# Fitting a minibinder to a fungal lipocalin-like protein

How does a small helical protein grip a surface that is both oily and charged? This site, on a lipocalin-like domain-containing protein from Sordariomycetes, has strands bearing aromatic and aliphatic side chains, bordered by prolines, lysines and an arginine. A binder has to cover the nonpolar surface without stranding those charges away from water.

The target sequence: MVIGLLAITAIPTVTGVGQAVSAQKKANAANKEKEKFHLTAVVQDGEEEDDDYETDFCVLKDGKLLVNIPLDAGFPGYAFCGYYFTYPSEEQHLGLVSTISDDPPMLNWLYINKDTHAVEYGARKDTLGHVIGPWGWSADEQFLTIQGSDDVFVAKLERDESGSQRWVVYWDPESEILATTEVQEECKPVRLRRAMLLGMQSKYVRD

The starting 67-residue minibinder: PITDDELDEMFQRSFRINEAIKEELEKEIIEQLGEDAGEPLRQLEALMDSIQQAVMNAIYAIFEASQ

Predicted complex (target, then binder):
């Protein structure tokens, strides 16, 4: 219980206080990559910047990252809520993780399916052989990047197994999906904007 | 040898434990500090994330050794 945890954390206090302060300062400097964020999408819906609009939070559902462009039916899913996290591998690329449920808490990796180019999420085993990163942020820190680029994503309108429509995020660095989609309105360039949590969101305040 | 499924379960279990510890400490920090909890909560988040990274790296090392 909590008392046992406090006793455990108190044991190293005398010998490690100076080292703990130094480690905390280094951790604070590194924590900008660890700040949790939601994603919105800035959708290009025309040739001029005035036509662009920003969606509500992107969500995770059925292994895909979905853009919240309004549809007739509701848009159920788990809002992306994640952060950068070093991928456990020899290369140690900066990965991207999100929770996918609150009870129990579960954490999944985001990756790009190398065969379909869809942005997907799964356990580490699901990422094997796919593009796991490096993920990052744009120079102004506002946009999610993959391999240094924030302008390589599209939202493509699809039907799931039940026939319901959804907007799935794809990695499209050569604009191939955009160019080959028969109905132009069914594929839209997007940039994925980071909406930072300030650490004291409703989870902490709700008592 | 440890399977990929067992590795993933170890990752998820460690995350659940870490989250449970963090939640209990967050409650105590908020109870003690109220409006002044902001920076201590950010420090707790950073510490728990560092612990999670170290634990996941150790779990991965055990997995590799078992192959």
């Amino acid at each position: 219980m909590v008392i046992g945890l406090l006793a455990i954390t108190a044991i190293p206090t005398v010998t490690g206080v100076g080292q703990a302060v130094s480690a905390q300062k280094k951790a604070n400097a590194a924590n900008k990559e660890k700040e949790k964020f939601h994603l919105t999408a800035v959708v290009q819906d025309g040739e001029e910047e005035d036509d662009d609009y920003e969606t509500d939070f992107c969500v995770l559902k059925d292994g895909k990252l979905l853009v919240n462009i309004p549809l007739d039916a509701g848009f159920p899913g788990y809002a992306f809520c994640g952060y950068y996290f070093t991928y456990p591998s020899e290369e140690q690329h900066l990965g991207l993780v999100s929770t996918i449920s609150d009870d129990p808490p579960m954490l999944n990796w985001l990756y790009i399916n190398k065969d379909t180019h869809a942005v997907e999420y799964g356990a580490r085993k699901d990422t094997l052989g796919h593009v796991i990163g490096p993920w990052g942020w744009s120079a102004d820190e506002q946009f999610l990047t993959i391999q240094g680029s924030d302008d390589v994503f599209v939202a493509k309108l699809e039907r799931d197994e039940s026939g319901s429509q959804r907007w799935v995020v794809y990695w499209d660095p050569e604009s191939e999906i955009l160019a080959t989609t028969e109905v132009q309105e069914e594929c839209k360039p997007v940039r994925l904007r980071r909406a930072m949590l300030l650490g004291m969101q409703s989870k902490y305040v709700r008592d | 040898p440890i399977t990929d499924d067992e590795l993933d379960e170890m990752f998820q279990r460690s995350f659940r434990i870490n989250e449970a510890i963090k939640e209990e400490l967050e409650k105590e920090i908020i109870e003690q500090l109220g409006e002044d909890a902001g920076e201590p909560l950010r420090q707790l988040e950073a510490l728990m994330d560092s612990i999670q990274q170290a634990v996941m790296n150790a779990i991965y090392a055990i997995f590799e050794a078992s192959q």

All structures and binding effects here are computed, not measured. Each trial mutates the baseline, meaning the best design so far.

## 1. F11W and E45Y

Is predicted binding gained or reduced with F11W and E45Y? Gained, and both mutations enter the baseline.

On the binder's first helix, Phe11 has no steady contact, whereas the larger Trp11 reaches the target's Val97, Leu107 and Trp109. On the second helix, Tyr45 gives up a salt bridge to target Lys36. Covering nonpolar strand residues plausibly helps, but the binder also moves, and neither mutation is tested alone.

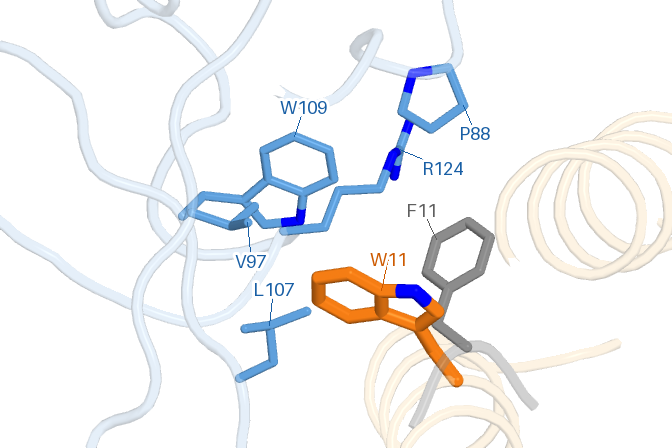
F11W, with the old side chain in gray, the new one in orange and target residues, including Val97, Leu107 and Trp109, in blue. In every panel, a dashed line is a polar contact in that particular model; the description keeps to bonds found in a majority of the models.

## 2. K22W, R42Q and Q53L

Should we expect K22W, R42Q and Q53L to boost binding? No, expect a steep decline.

K22W removes a like charge near target Lys36 but finds no lasting contact. R42Q and Q53L lose hydrogen bonds to the target backbone at Arg206 and Thr86, respectively. Leucine still rests on target Phe85, so the missing polar contacts may be part of the cost.

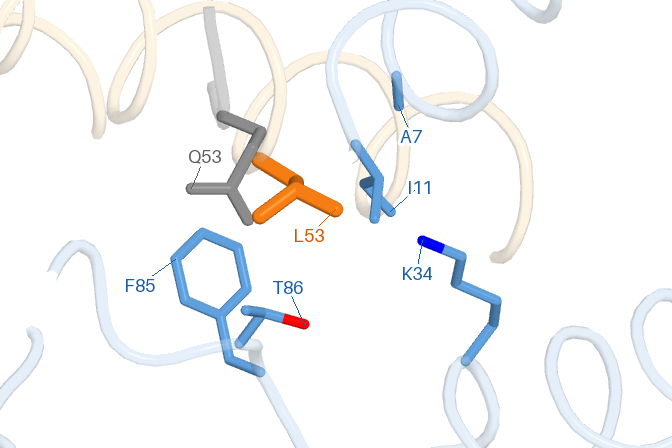
Q53L beside target Lys34, Phe85 and Thr86.

## 3. D5W, L41D and Y45L

How does the D5W, L41D and Y45L variant compare with the baseline in predicted affinity? It falls far short.

Binder Asp5 pairs with target Lys125, which tryptophan only grazes. L41D replaces a nonpolar contact on target Tyr204 with an unpartnered charge, and Y45L loses a faint touch on target Val205. The first two losses seem the likelier causes.

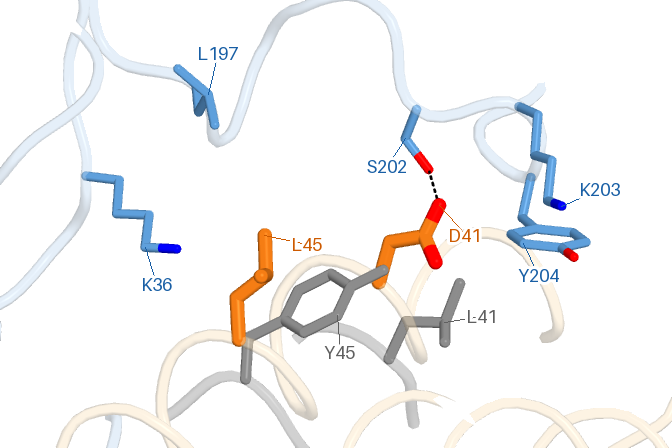
Y45L and L41D near target Lys36 and Tyr204, with the old binder overlaid on the new pose.

## 4. I30M and F63Y

Following I30M and F63Y, how does the binder compare with the baseline? It is predicted to bind comparably, so neither mutation is kept.

The binder's flexible Met30 settles against target Tyr204, which isoleucine only brushes, while either ring at position 63 stays at the fringe of target Arg124. The extra packing brings no evident benefit.

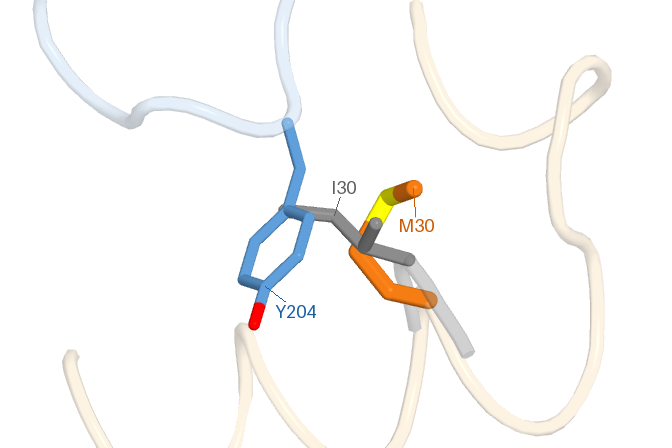
I30M beside target Tyr204, with the old binder overlaid on the new pose.

## 5. F15K and Q53F

What do F15K and Q53F do to binding? They are predicted to impair it severely.

Binder Phe15 lies across the target's Thr99, Pro105, Met106 and Leu107. Lysine covers only part of this largely nonpolar patch and brings a positive charge near target Lys36. Q53F adds packing but loses the backbone hydrogen bond to target Thr86. Either mutation could contribute.

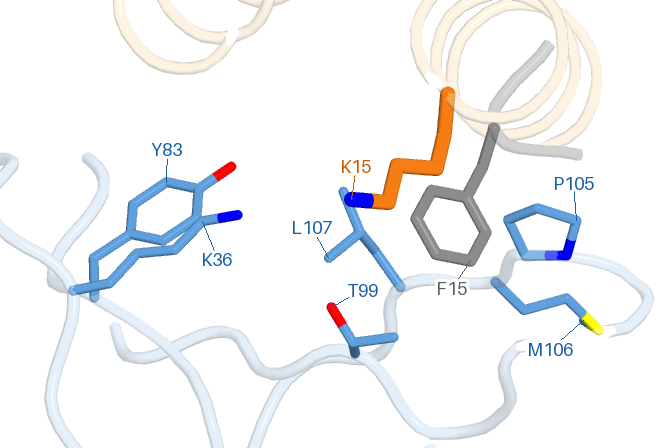
F15K among target Lys36, Thr99, Pro105, Met106 and Leu107.

## 6. D4Q, D8M and W11I

Does modelled binding rise or fall with D4Q, D8M and W11I? It falls sharply.

D4Q exchanges a salt bridge to target Arg124 for hydrogen bonds. The binder's smaller Ile11 leaves the tryptophan's patch for target Phe85, while its Met8 reaches target Trp109. In the altered pose, binder Asp5 also loses its salt bridge to target Lys125, so broken charge pairing may matter more than the missing ring.

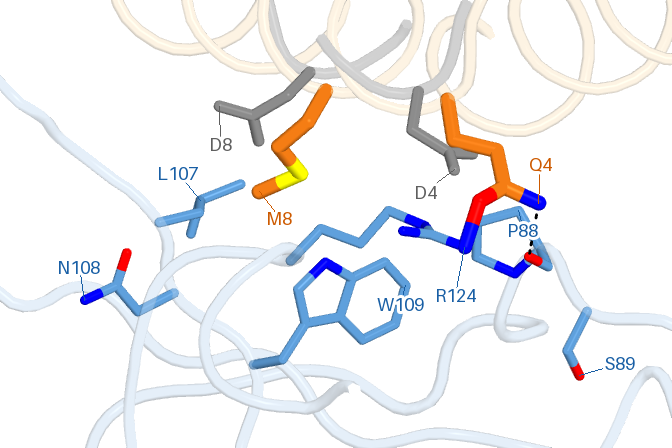
D4Q and D8M near target Pro88, Trp109 and Arg124, with the old binder overlaid on the new pose.

## 7. D5Y, F15L and D49Y

Are D5Y, F15L and D49Y likely to boost binding? No, a large decline is predicted.

D5Y removes the salt bridge to target Lys125, and the smaller leucine at binder position 15 no longer reaches target Thr99 or Pro105. Binder Tyr49 spreads over the target's Lys34, Tyr83 and Phe85, apparently without making up the difference.

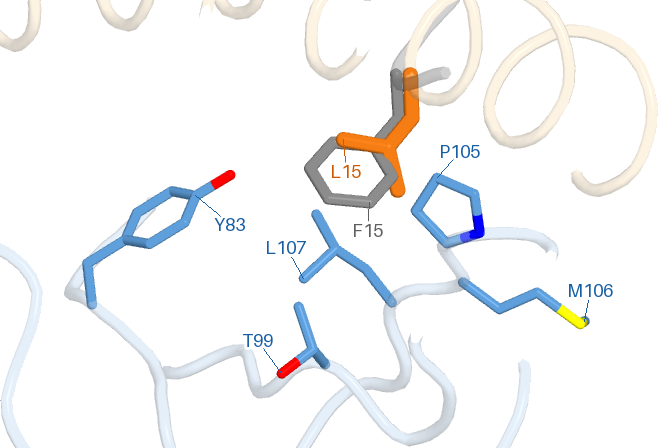
F15L with target Thr99, Pro105, Met106 and Leu107.

## 8. E19W and G38S

Where does the E19W and G38S variant stand in computed affinity? It falls short of the baseline.

Binder Glu19 hardly engages the target, whereas Trp19 lies against target Thr99, Asp102 and Pro105. Binder position 38 stays peripheral. However, the pose changes, and binder Trp11 loses target Leu107. The added bulk may gain its contacts at the expense of the fit elsewhere.

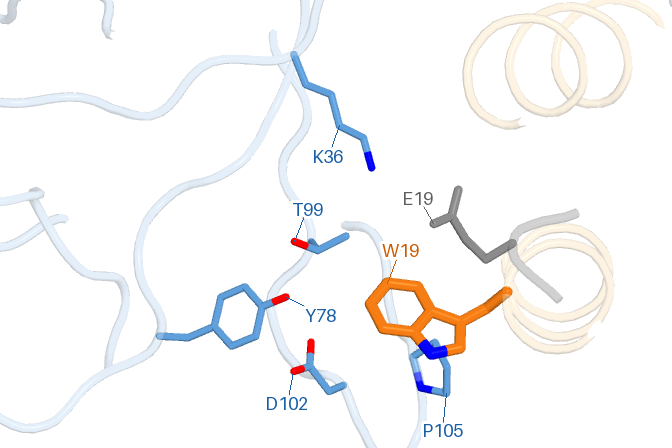
E19W beside target Thr99, Asp102 and Pro105.

## 9. D5P, L47V and Y60Q

After D5P, L47V and Y60Q, how does the binder fare against the baseline? It is predicted to bind far worse.

The variant cannot be placed reliably on the target, so its contacts are unknown. In the baseline, binder Asp5 pairs with target Lys125, binder Tyr60 leans on target Pro88 and Arg124, and binder Leu47 has no regular partner. Losing the acid and the ring could both hurt.

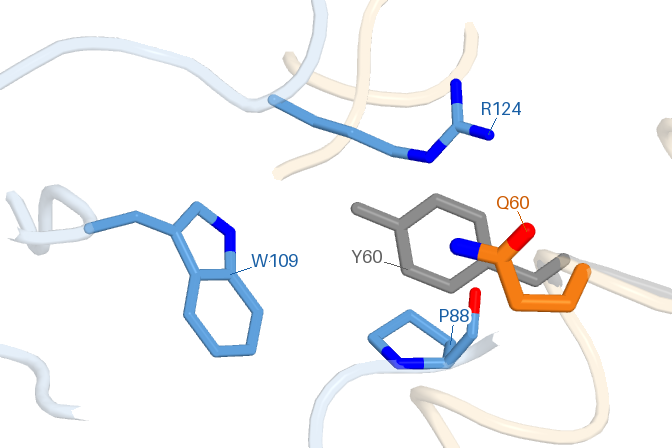
Y60Q near target Pro88, Trp109 and Arg124, with the variant overlaid on the earlier design's pose.

## 10. D49E and Y60Q

What effect do D49E and Y60Q have on binding? They greatly impair it in the prediction.

The binder's longer Glu49 adds contacts with target Tyr83 and Phe85, but its Gln60 only skims target Pro88 and Arg124. Aromatic rings stack well on proline and arginine, which makes the lost tyrosine a reasonable suspect, though Y60Q never appears alone.

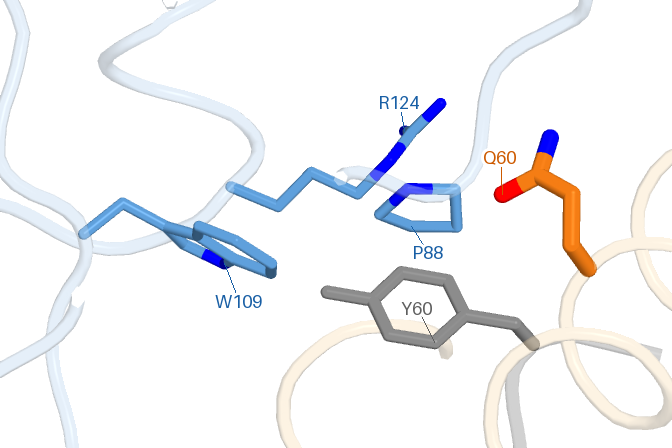
Y60Q with target Pro88, Trp109 and Arg124.

## 11. Y45E, A46Q and D49I

Is predicted binding gained or reduced with Y45E, A46Q and D49I? Gained, and all three join Trp11 in the new baseline.

Binder position 45 returns to glutamate and lies against target Lys36. The binder's Gln46 reaches target Lys34, while its Ile49 keeps the aspartate's contact with that lysine and adds target Tyr83. Isoleucine plausibly suits lysine's hydrocarbon stem and the aromatic ring, but the gain belongs to the set.

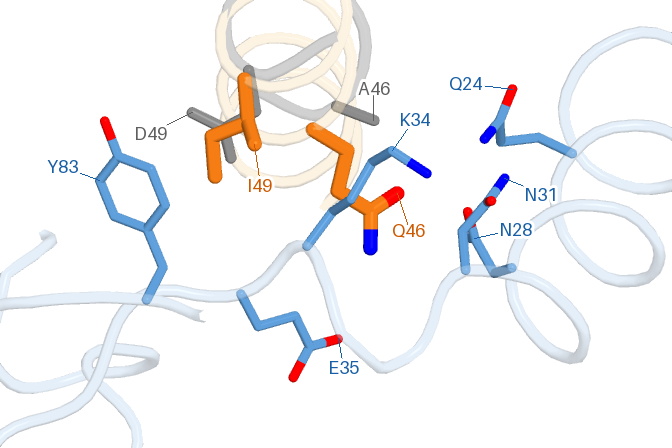
D49I and A46Q near target Asn31, Lys34 and Tyr83, with the old binder overlaid on the new pose.

## 12. D8P, M10L and Q53A

Should we expect a boost in binding from D8P, M10L and Q53A? No, expect a decline.

Binder Ala53 still meets target Phe85 but loses target Thr86. Binder positions 8 and 10 make little or no contact either way, yet the nearby Asp4 and Asp5 lose their salt bridges to the target. Proline, lacking a backbone hydrogen bond donor, may distort that end of the first helix.

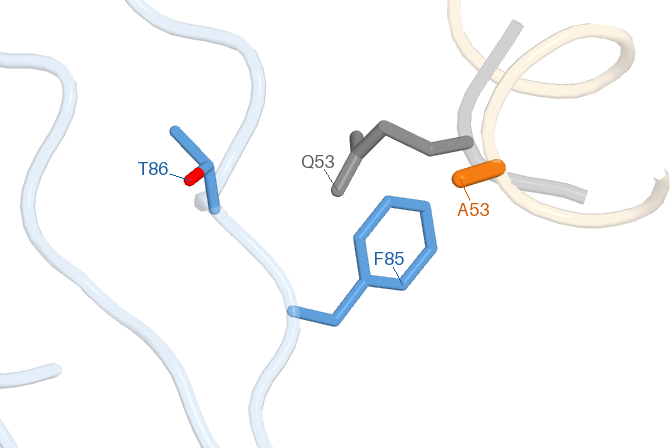
Q53A beside target Phe85 and Thr86.

## 13. E35T, I49S and I59V

How does the E35T, I49S and I59V variant compare in modelled affinity? It trails the baseline.

Binder positions 35 and 59 have no stable target contact before or after. I49S trades packing against target Lys34 and Tyr83 for a hydrogen bond to that lysine's backbone. This suggests that nonpolar bulk is worth more here, although the other mutations could act through the fold.

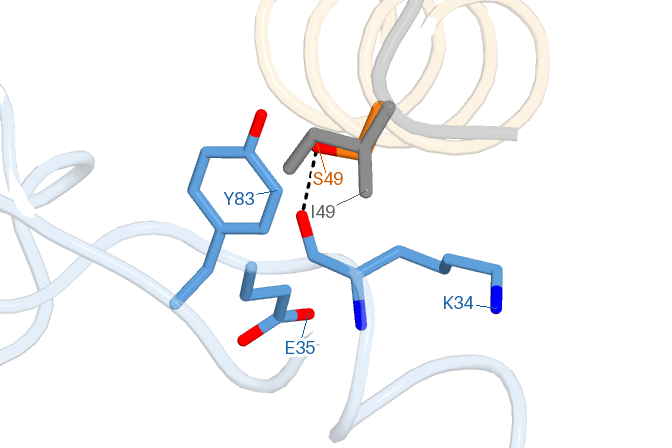
I49S with target Lys34, Glu35 and Tyr83.

## 14. F15L and E19K

Following F15L and E19K, how does the binder compare with the baseline? It is predicted to bind worse.

Of the phenylalanine's broad patch, binder Leu15 retains only target Leu107. Binder Lys19 stays on target Pro105 and adds a hydrogen bond to the backbone of target Asp102. As in trials 5 and 7, reduced coverage at position 15 is a likely contributor.

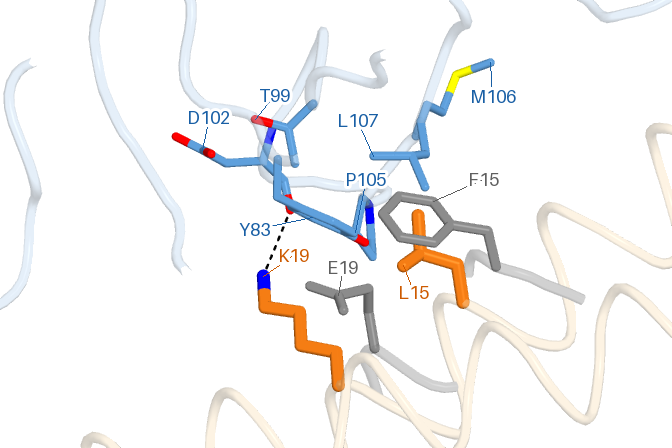
F15L and E19K near target Thr99, Asp102, Pro105 and Leu107.

## 15. W11I and I51W

What do W11I and I51W do to binding? They leave it about unchanged in the prediction, and the baseline stays.

Binder Trp11 now contacts target Phe85, Leu107 and Trp109, whereas neither new side chain holds a target contact. The binder repositions, bringing its Gln12 onto target Met106 and moving its Gln53 hydrogen bond from target Thr86 to Glu33. That may compensate, but the contacts do not clearly explain the tie.

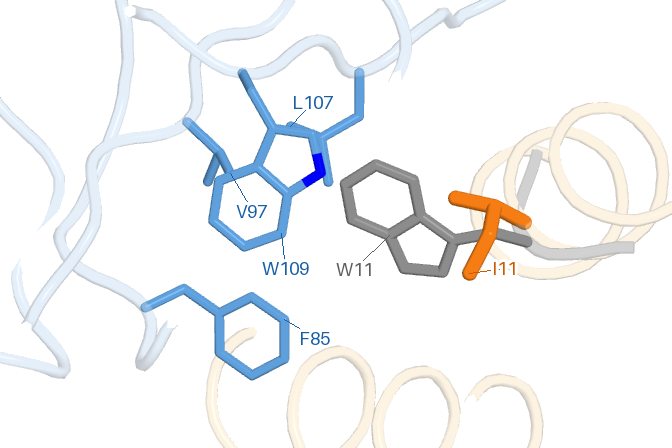
W11I among target Phe85, Val97, Leu107 and Trp109.

## The resulting design

The best design comes from trial 11 and is predicted to bind far better than the start, with a confidently modelled interface. It carries F11W, A46Q and D49I, with the original Glu45 restored.

Its sequence: PITDDELDEMWQRSFRINEAIKEELEKEIIEQLGEDAGEPLRQLEQLMISIQQAVMNAIYAIFEASQ

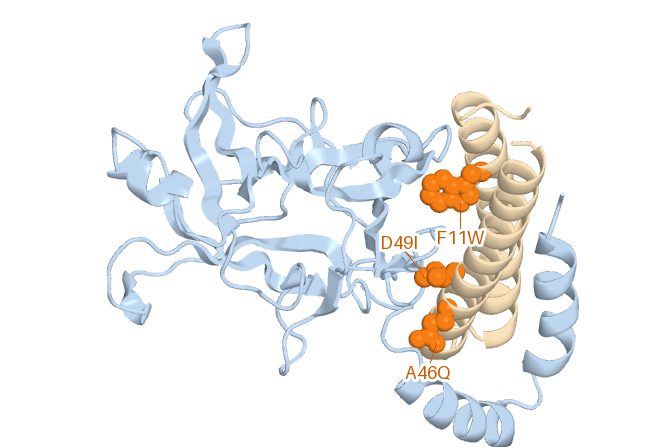
The whole final complex, with the target pale blue, the binder pale orange and the F11W, A46Q and D49I side chains as orange spheres.

## What this target wants

Because the mutations come in groups, the preferences at each position are inferences. On the binder's first helix, the predictions favor acids at positions 4 and 5, facing target Arg124 and Lys125, and phenylalanine at 15 to span the patch around target Pro105. Tryptophan at 11 fits the nonpolar strands, although one variant does about as well without it.

On the second helix, they favor Glu45, Gln46 and a nonpolar Ile49 together, facing the target's Lys34, Lys36 and Tyr83. They also favor glutamine at 53, which can both pack and hydrogen bond to the target backbone, and tyrosine at 60 against target Pro88.

The predictions argue against a smaller or positively charged side chain at binder position 15, removing the acid at 5 or the ring at 60, and placing proline in the first helix. Bulk alone is not favored either: large rings at 19, 49 and 53 all add contacts, yet each belongs to a variant predicted to bind worse.